# Tuning a minibinder against holo-[acyl-carrier-protein] synthase

Bacterial holo-[acyl-carrier-protein] synthase activates the carrier protein used in fatty acid synthesis.

Target sequence: MIHGIGIDMVAVSRMRDNIDQYGNNFASKILNDHELKEYESVSSPAHYLAKHFAAKEALTKALGTGFRDGISLKNISIHHETSGQPRIVCDGKTREIMSSIGIVSCHLSLSDEKDYAYACVVLEKTHAAGH

Starting 76-residue minibinder: DRRLEELYRRVRRARTAEEKRRILRMMLREARRLGDEEISYLIDEALHLHRQGLPSLVGEVLRDYAEIAERRRRQQ

Predicted structure:
Amino acid sequence: MIHGIGIDMVAVSRMRDNIDQYGNNFASKILNDHELKEYESVSSPAHYLAKHFAAKEALTKALGTGFRDGISLKNISIHHETSGQPRIVCDGKTREIMSSIGIVSCHLSLSDEKDYAYACVVLEKTHAAGH
Amino acid sequence: DRRLEELYRRVRRARTAEEKRRILRMMLREARRLGDEEISYLIDEALHLHRQGLPSLVGEVLRDYAEIAERRRRQQ
């Protein structure tokens, strides 16, 4: 059963401008420590940030909660499977909220162009059956 | 500072972008009045991100503010 769907689009130039002005202080507002290590070695920091930010924003839209109630960008990680398929891994308060509403599956699709990153998240929850 | 603490609670409850900006400006003014350079930097950053329309990042900066405030309350 689908709990929610979220979509987000992020301009790469916005990420680039903030990186240019604020450096890693800006990146650390979006990325957790694990992601920051990966970020240091990518060929396009601005695209990396745009994709990660878009994915995290899409997740909160799919949840329907926004970034209130203790949800943090740092509790959301974007990982890649061996196949290259991206996936979302949540911890902390974000994982607690997802568990409390019965989320069992999180599907992520990422795409980017020269100027934009796009993310779509679909959340599935348990069917409220079985006594 | 109690004034900053009250403003922080208000900004978290703000329902519009205009209300949030106004409260953030009051927070900045208060931090500057107190001569608190660390807090002033954070609130100024929050205002910058707010102007760009990046509310989730404003939330992250305000979380950093709350951590500093909590740490200071625990110090003697």
């Amino acid at each position: 059963m689908i709990h929610g769907i979220g979509i987000d689009m992020v301009a790469v130039s916005r990420m680039r401008d903030n990186i240019d002005q604020y450096g890693n202080n800006f990146a650390s507002k979006i990325l957790n420590d694990h992601e920051l290590k990966e970020y240091e070695s990518v060929s396009s920091p601005a695209h990396y940030l745009a994709k990660h930010f878009a994915a995290k924003e899409a997740l909160t839209k799919a949840l329907g909660t926004g970034f209130r109630d203790g949800i943090s960008l740092k509790n959301i990680s974007i990982h890649h499977e061996t196949s290259g398929q991206p996936r979302i891994v949540c911890d902390g308060k974000t994982r607690e909220i997802m568990s409390s509403i019965g989320i069992v599956s999180c599907h992520l699709s990422l795409s980017d162009e020269k100027d934009y990153a796009y993310a779509c998240v679909v959340l599935e929850k348990t069917h409220a059956a079985g006594h | 500072d109690r004034r900053l603490e009250e403003l922080y609670r208000r900004v978290r409850r703000a329902r519009t972008a205009e209300e949030k900006r106004r409260i953030l400006r009051m927070m900045l003014r208060e931090a500057r009045r107190l001569g608190d350079e660390e807090i002033s930097y954070l609130i100024d950053e929050a205002l910058h991100l707010h102007r760009q329309g990046l509310p989730s990042l404003v939330g992250e900066v305000l979380r950093d503010y709350a951590e500093i405030a909590e740490r200071r309350r625990r110090q003697q």

The target site is mostly helical, with nonpolar Met15, Phe26, Ile30 and Phe53 alongside Arg14, Asn18, Tyr22, Asn25 and Lys29, plus a loop carrying Phe67 and Ser72.

All structures and outcomes here come from computer prediction, with nothing measured in a lab. Each trial alters the template, meaning the best binder design so far.

## 1. Tyr41Trp

Q: Is predicted binding gained or reduced with Tyr41Trp?

A: Reduced. Tyr41, on the binder's third helix, only grazes target Asn25. With the larger tryptophan there is no reliable binding pose, a result that such a faint contact doesn't explain.

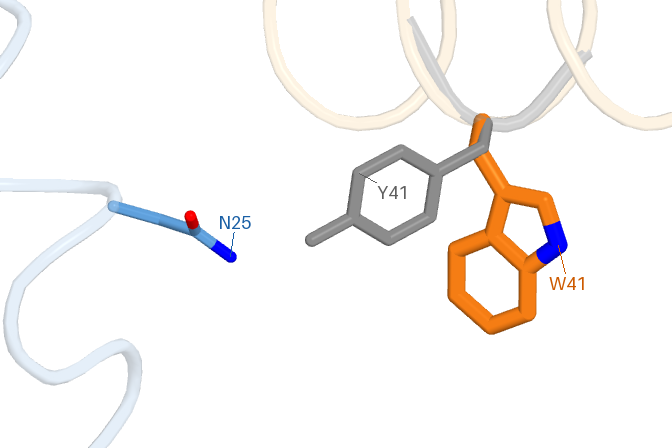
Tyr41Trp overlaid on the template's pose near target Asn25, with the old side chain gray, the new one orange and target residues blue. Each close-up shows one of several predicted models, with close polar atoms joined by dashes; the text goes by what most predictions agree on, which may be fewer bonds.

## 2. Gln52Glu

Q: Does Gln52Glu help or hurt predicted binding?

A: It hurts. Gln52, also on helix 3, hydrogen-bonds to target Asn18. Glutamate keeps the shape but adds charge and loses the amide's hydrogen-bond donor, perhaps why the binder's placement becomes uncertain.

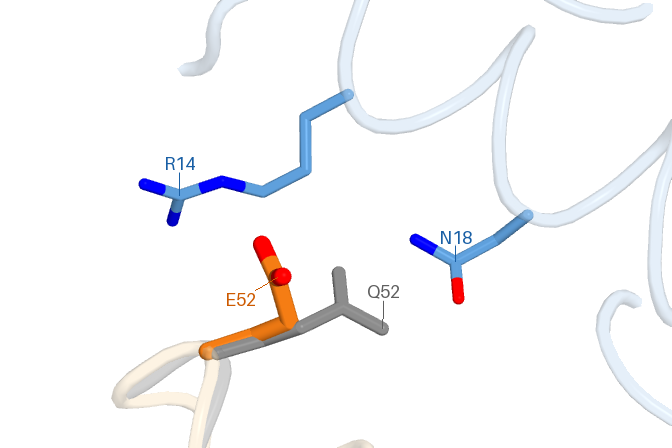
Gln52Glu with target Arg14 and Asn18.

## 3. Glu60Tyr

Q: Is Glu60Tyr modelled as a stronger binder than the template, or a weaker one?

A: A far weaker one. From helix 4, Glu60 rests against target Ser72 and Leu73, hydrogen-bonding to the serine and the leucine's backbone. The variant has no dependable pose; a bulky ring probably cannot reproduce the carboxylate's bonds.

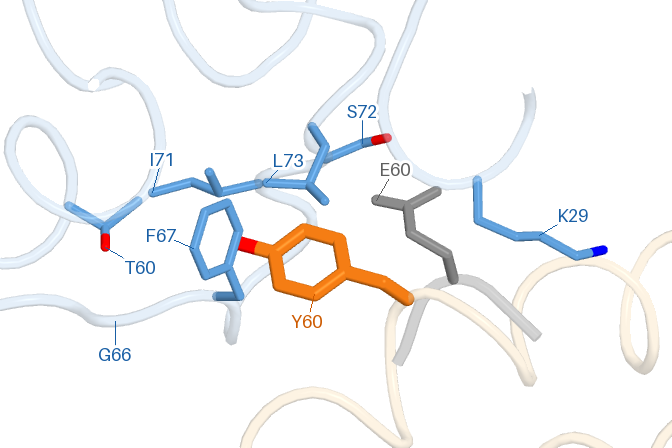
Glu60Tyr overlaid on the template's pose near target Ser72 and Leu73.

## 4. Gln52Leu+Ser56Arg

Q: Would Gln52Leu+Ser56Arg be expected to mature affinity?

A: No, it erodes predicted affinity. Leucine cannot make Gln52's hydrogen bond to target Asn18. Arginine may crowd the spot where small Ser56, on helix 4, bonds to target Glu57 and touches Phe67. No clear pose emerges, and either change could be responsible.

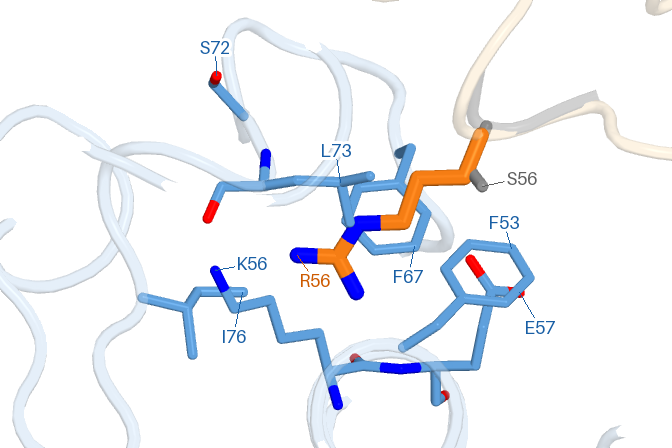
Ser56Arg overlaid on the template's pose near target Glu57 and Phe67.

## 5. Gln52Leu+Arg63Gln

Q: Does Gln52Leu+Arg63Gln outperform the template in predicted binding?

A: No, it underperforms badly. The amide that bonds to target Asn18 is again removed, while Arg63 on helix 4 only brushes target Ile71 and Ser72. The binder cannot be placed reliably, and these contacts don't explain the size of the drop.

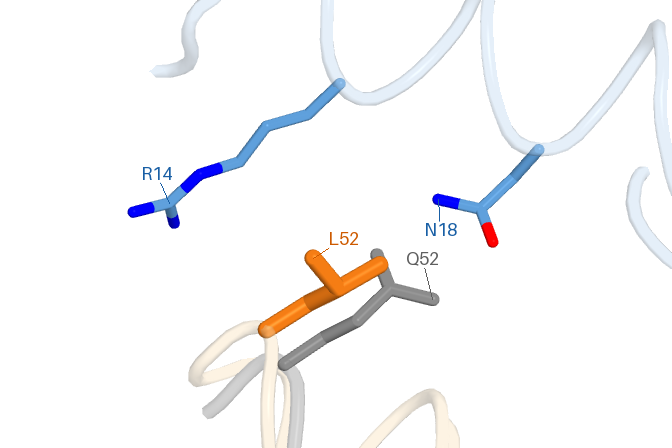
Gln52Leu with target Arg14 and Asn18.

## 6. Leu57Arg

Q: Could Leu57Arg give the binder a tighter hold?

A: No, the predicted hold is much looser. Leu57, on helix 4, nestles among target Phe26, Lys29, Ile30 and Phe53. Arginine leaves no trustworthy pose, plausibly because it pushes positive charge into a greasy patch beside a lysine.

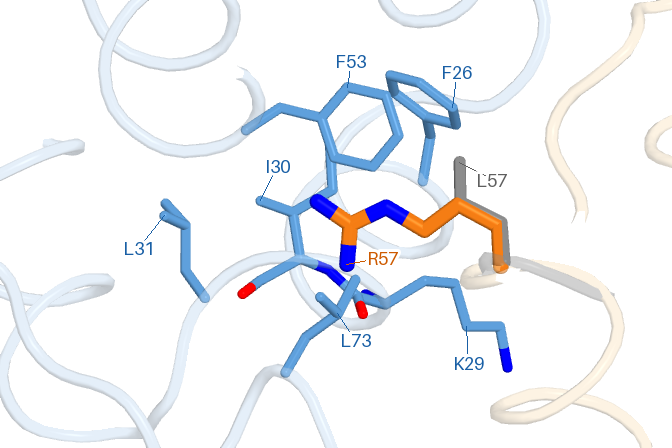
Leu57Arg overlaid on the template's pose near target Phe26, Lys29, Ile30 and Phe53.

## 7. Leu57Lys

Q: Is predicted binding gained or reduced with Leu57Lys?

A: Greatly reduced. Lysine is slimmer than arginine, yet the pose is again uncertain. The likely shared problem is the cost of stripping water from a charge to bury it where leucine sits.

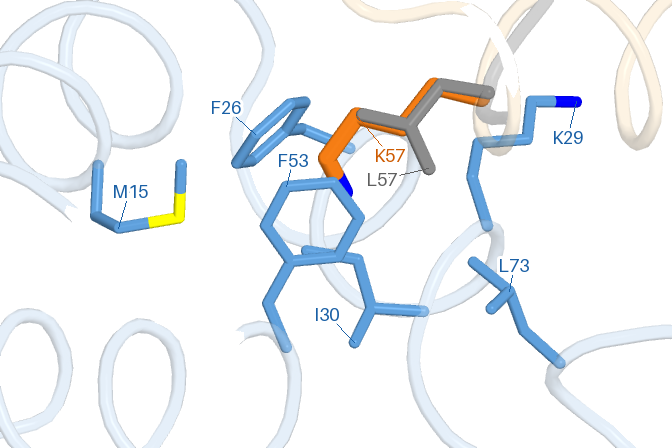
Leu57Lys overlaid on the template's pose near target Phe26, Ile30 and Phe53.

## 8. Leu54Phe+Leu57Ile

Q: Does Leu54Phe+Leu57Ile help or hurt computed binding?

A: It helps. In the loop between binder helices 3 and 4, Phe54 keeps leucine's contacts with target Arg14 and Phe53 and also reaches Met15. Ile57 touches the same residues as Leu57. The ring's extra nonpolar surface may matter, but neither change is tested alone. Both enter the template.

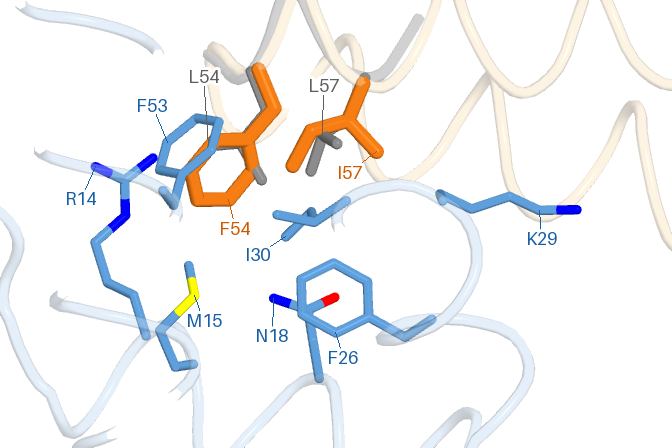
Leu54Phe+Leu57Ile with target Arg14, Met15, Phe26, Ile30 and Phe53.

## 9. Arg12Gly

Q: Does Arg12Gly make a stronger binder or a weaker one?

A: Neither; it is predicted to bind about equally. Arg12, on helix 1, forms a salt bridge with target Asp69, whereas glycine makes no lasting contact. That bridge appears dispensable, though the template keeps Arg12.

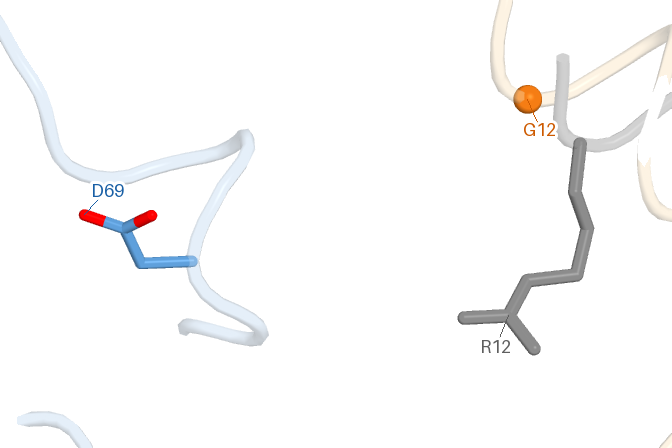
Arg12Gly with target Asp69.

## 10. Ser56Arg+Val61Glu

Q: Would Ser56Arg+Val61Glu count as affinity-maturing?

A: No, predicted affinity falls steeply. In the template, Ser56 bonds to target Glu57 and touches Phe67 and Leu73, while Val61, further along helix 4, leans on target Lys29. Both new charges look complementary, yet no convincing pose forms. Close fit may matter more here than charge pairing.

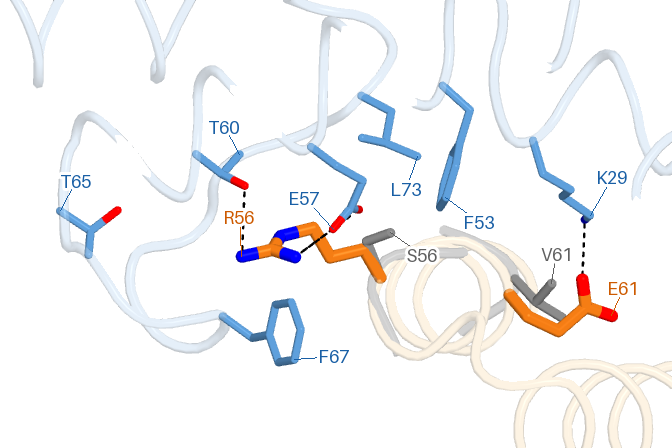
Ser56Arg+Val61Glu with target Lys29, Glu57, Phe67 and Leu73.

## 11. Gln52Tyr

Q: Is Gln52Tyr expected to bind better than the template?

A: No, it is predicted to underperform. Tyrosine preserves this position's backbone hydrogen bond to target Arg14 but loses the bond to Asn18. As with glutamate, this suggests that glutamine's amide is worth keeping.

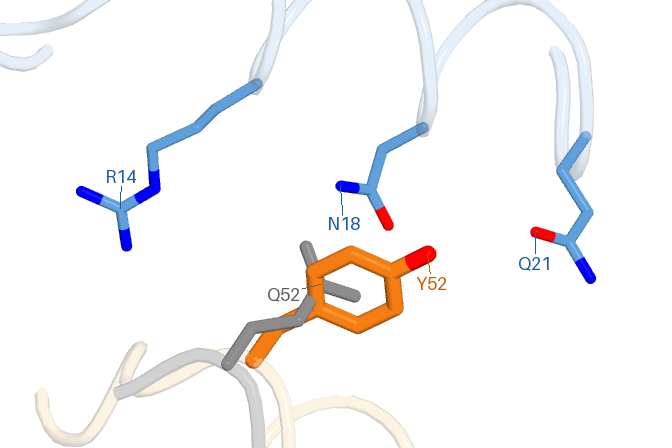
Gln52Tyr with target Arg14, Asn18 and Gln21.

## 12. Glu45Lys+Ile57Val

Q: Could Glu45Lys+Ile57Val tighten the binder's hold?

A: No, the modelled hold is far looser. Glu45, on helix 3, lies against target Tyr22 and hydrogen-bonds to Asn25. Lysine may be repelled by nearby target Lys29, and valine may underfill Ile57's nonpolar patch. The pose is unresolved, and the two effects cannot be separated.

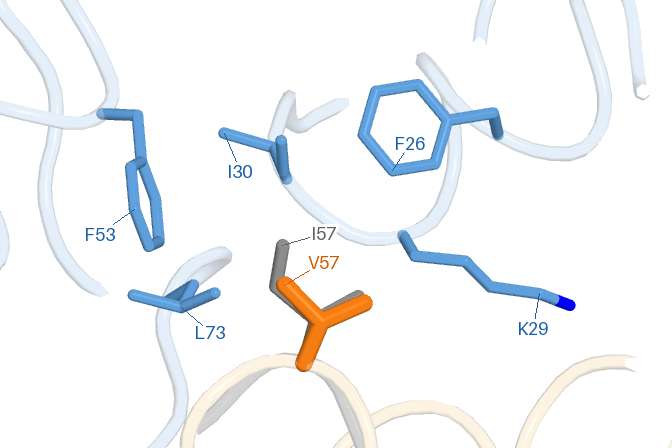
Ile57Val overlaid on the template's pose near target Phe26, Ile30 and Phe53.

## 13. His48Arg

Q: Is predicted binding gained or reduced with His48Arg?

A: Gained. His48, on helix 3, rests against target Tyr22. Arginine keeps that contact and adds a hydrogen bond to it, perhaps through its longer reach. Binder Gly53 also gains a backbone hydrogen bond to target Arg14. Arg48 joins the template.

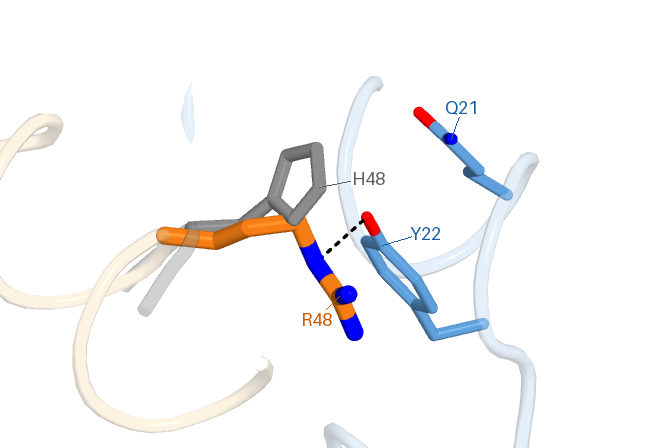
His48Arg with target Gln21 and Tyr22.

## 14. Tyr41Gln+Phe54Asp

Q: Does Tyr41Gln+Phe54Asp help or hurt modelled binding?

A: It hurts severely. Tyr41 hardly meets target Asn25, but Phe54 covers target Arg14, Met15 and Phe53. Short, charged aspartate seems a poor substitute for that ring, although either change may contribute to the lack of a credible pose.

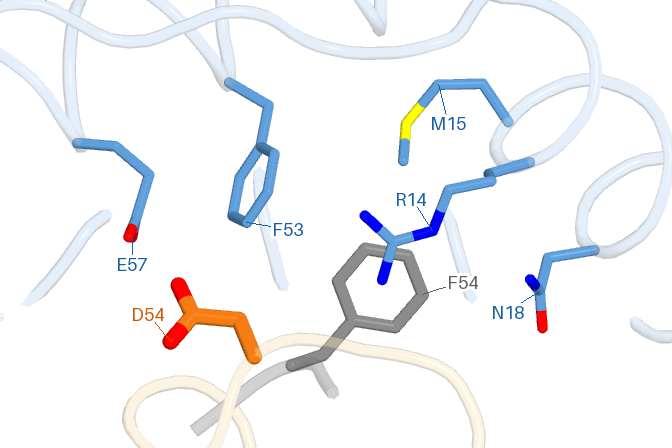
Phe54Asp overlaid on the template's pose near target Arg14, Met15 and Phe53.

## 15. Glu45Ser+Arg63Gln

Q: Is Glu45Ser+Arg63Gln predicted to be a stronger binder or a weaker one?

A: A weaker one. In this template, Glu45 hydrogen-bonds to target Asn25, while Arg63 bonds to the backbone of target Ile71 and touches Ser72. Neither replacement keeps a consistent contact, probably because both are shorter.

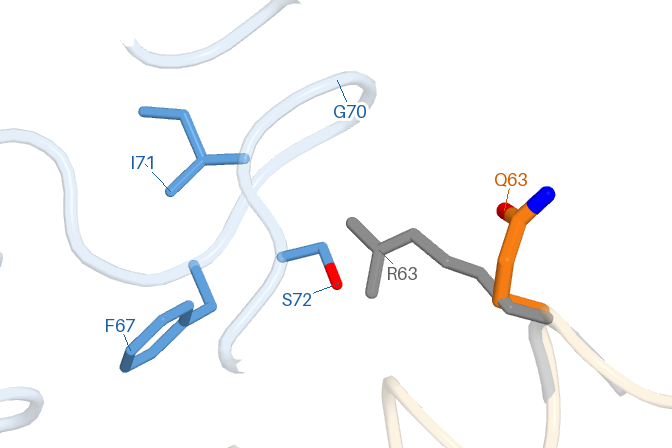
Arg63Gln with target Ile71 and Ser72.

## 16. Glu45Arg

Q: Would Glu45Arg be an affinity-maturing change?

A: No, it sharply erodes predicted affinity. Glutamate accepts a hydrogen bond from target Asn25; with arginine, the binder has no well-defined placement. Repulsion from target Lys29 would fit both this result and the earlier variant containing Lys45.

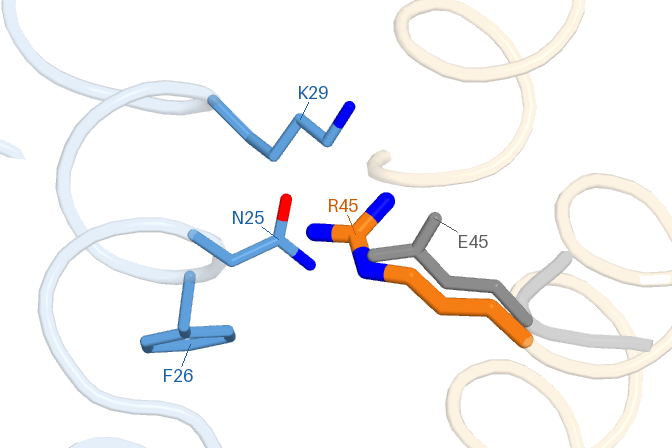
Glu45Arg overlaid on the template's pose near target Asn25, Phe26 and Lys29.

## 17. Glu45Met

Q: Does Glu45Met outperform the template in predicted binding?

A: Yes, it does. Methionine trades the hydrogen bond to target Asn25 for packing against Tyr22, Asn25 and Lys29, suggesting that a long, uncharged chain suits this surface. Binder Tyr41 now presses against target Asn25, and binder Asp64 against target Lys29. The gain comes despite binder Arg48 losing its contacts with target Tyr22, and binder Gly53 its bond to target Arg14. Met45 is carried forward.

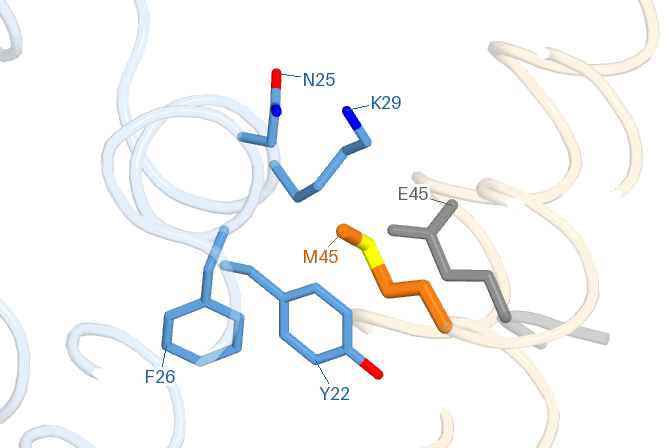
Glu45Met with target Tyr22, Asn25, Phe26 and Lys29.

## 18. Phe54Glu

Q: Could Phe54Glu give the binder a tighter hold?

A: No, the expected hold is looser. Glutamate forms a salt bridge with target Arg14 and still touches Phe53, but loses Met15. Binder Arg48 also regains contact with target Tyr22. These additions apparently cannot make up for the ring's packing.

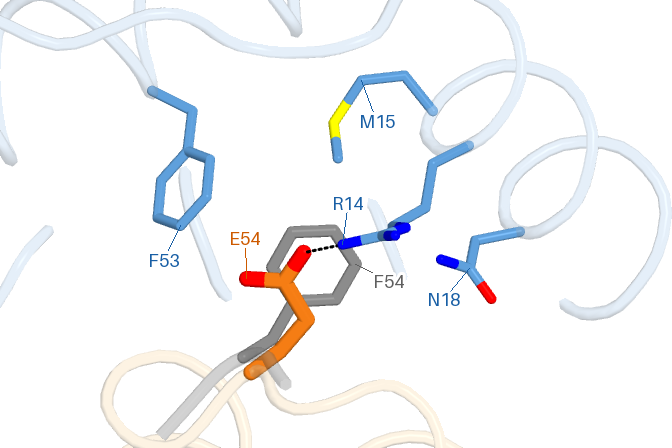
Phe54Glu with target Arg14, Met15 and Phe53.

## The resulting design

The best design carries Glu45Met+His48Arg+Leu54Phe+Leu57Ile. It is predicted to bind far better than the starting design, with a confidently modelled interface.

Final sequence: DRRLEELYRRVRRARTAEEKRRILRMMLREARRLGDEEISYLIDMALRLHRQGFPSIVGEVLRDYAEIAERRRRQQ

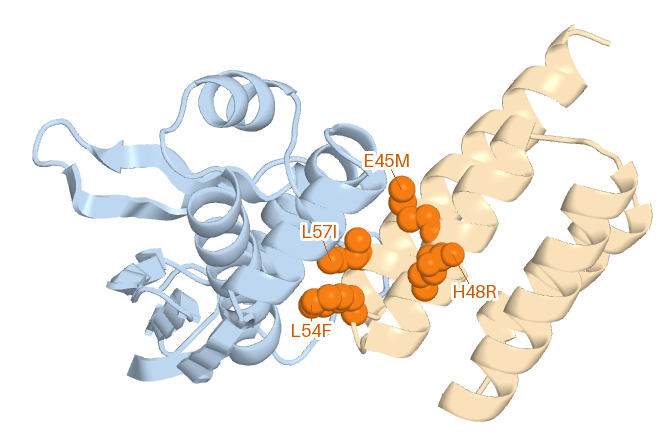
The final complex, with the target pale blue, the binder pale orange and the changed side chains as orange spheres.

## What this target wants

The predictions favor a nonpolar center: binder Phe54 against target Arg14, Met15 and Phe53, binder Ile57 against target Phe26, Ile30 and Phe53, and binder Leu49 on target Phe26. At binder position 45 they prefer long, neutral methionine, which shares target Tyr22 and Asn25 with binder Tyr41.

Around that center, they favor keeping specific hydrogen bonds from the binder: the Gln52 amide to target Asn18, small Ser56 to target Glu57, and the Glu60 carboxylate to target Ser72 and the Leu73 backbone. Binder Val61 rests on target Lys29, and binder Asp64 forms salt bridges with target Lys29 and Lys74, though Asp64, like Leu49, is never varied. Binder Arg48 helps when introduced, but its final role is unclear.

The predictions argue against positive charge at binder positions 45 and 57, acids at 54, bulkier aromatics at 41 and 60, and replacing Gln52. They also caution against trading good packing for a tempting salt bridge.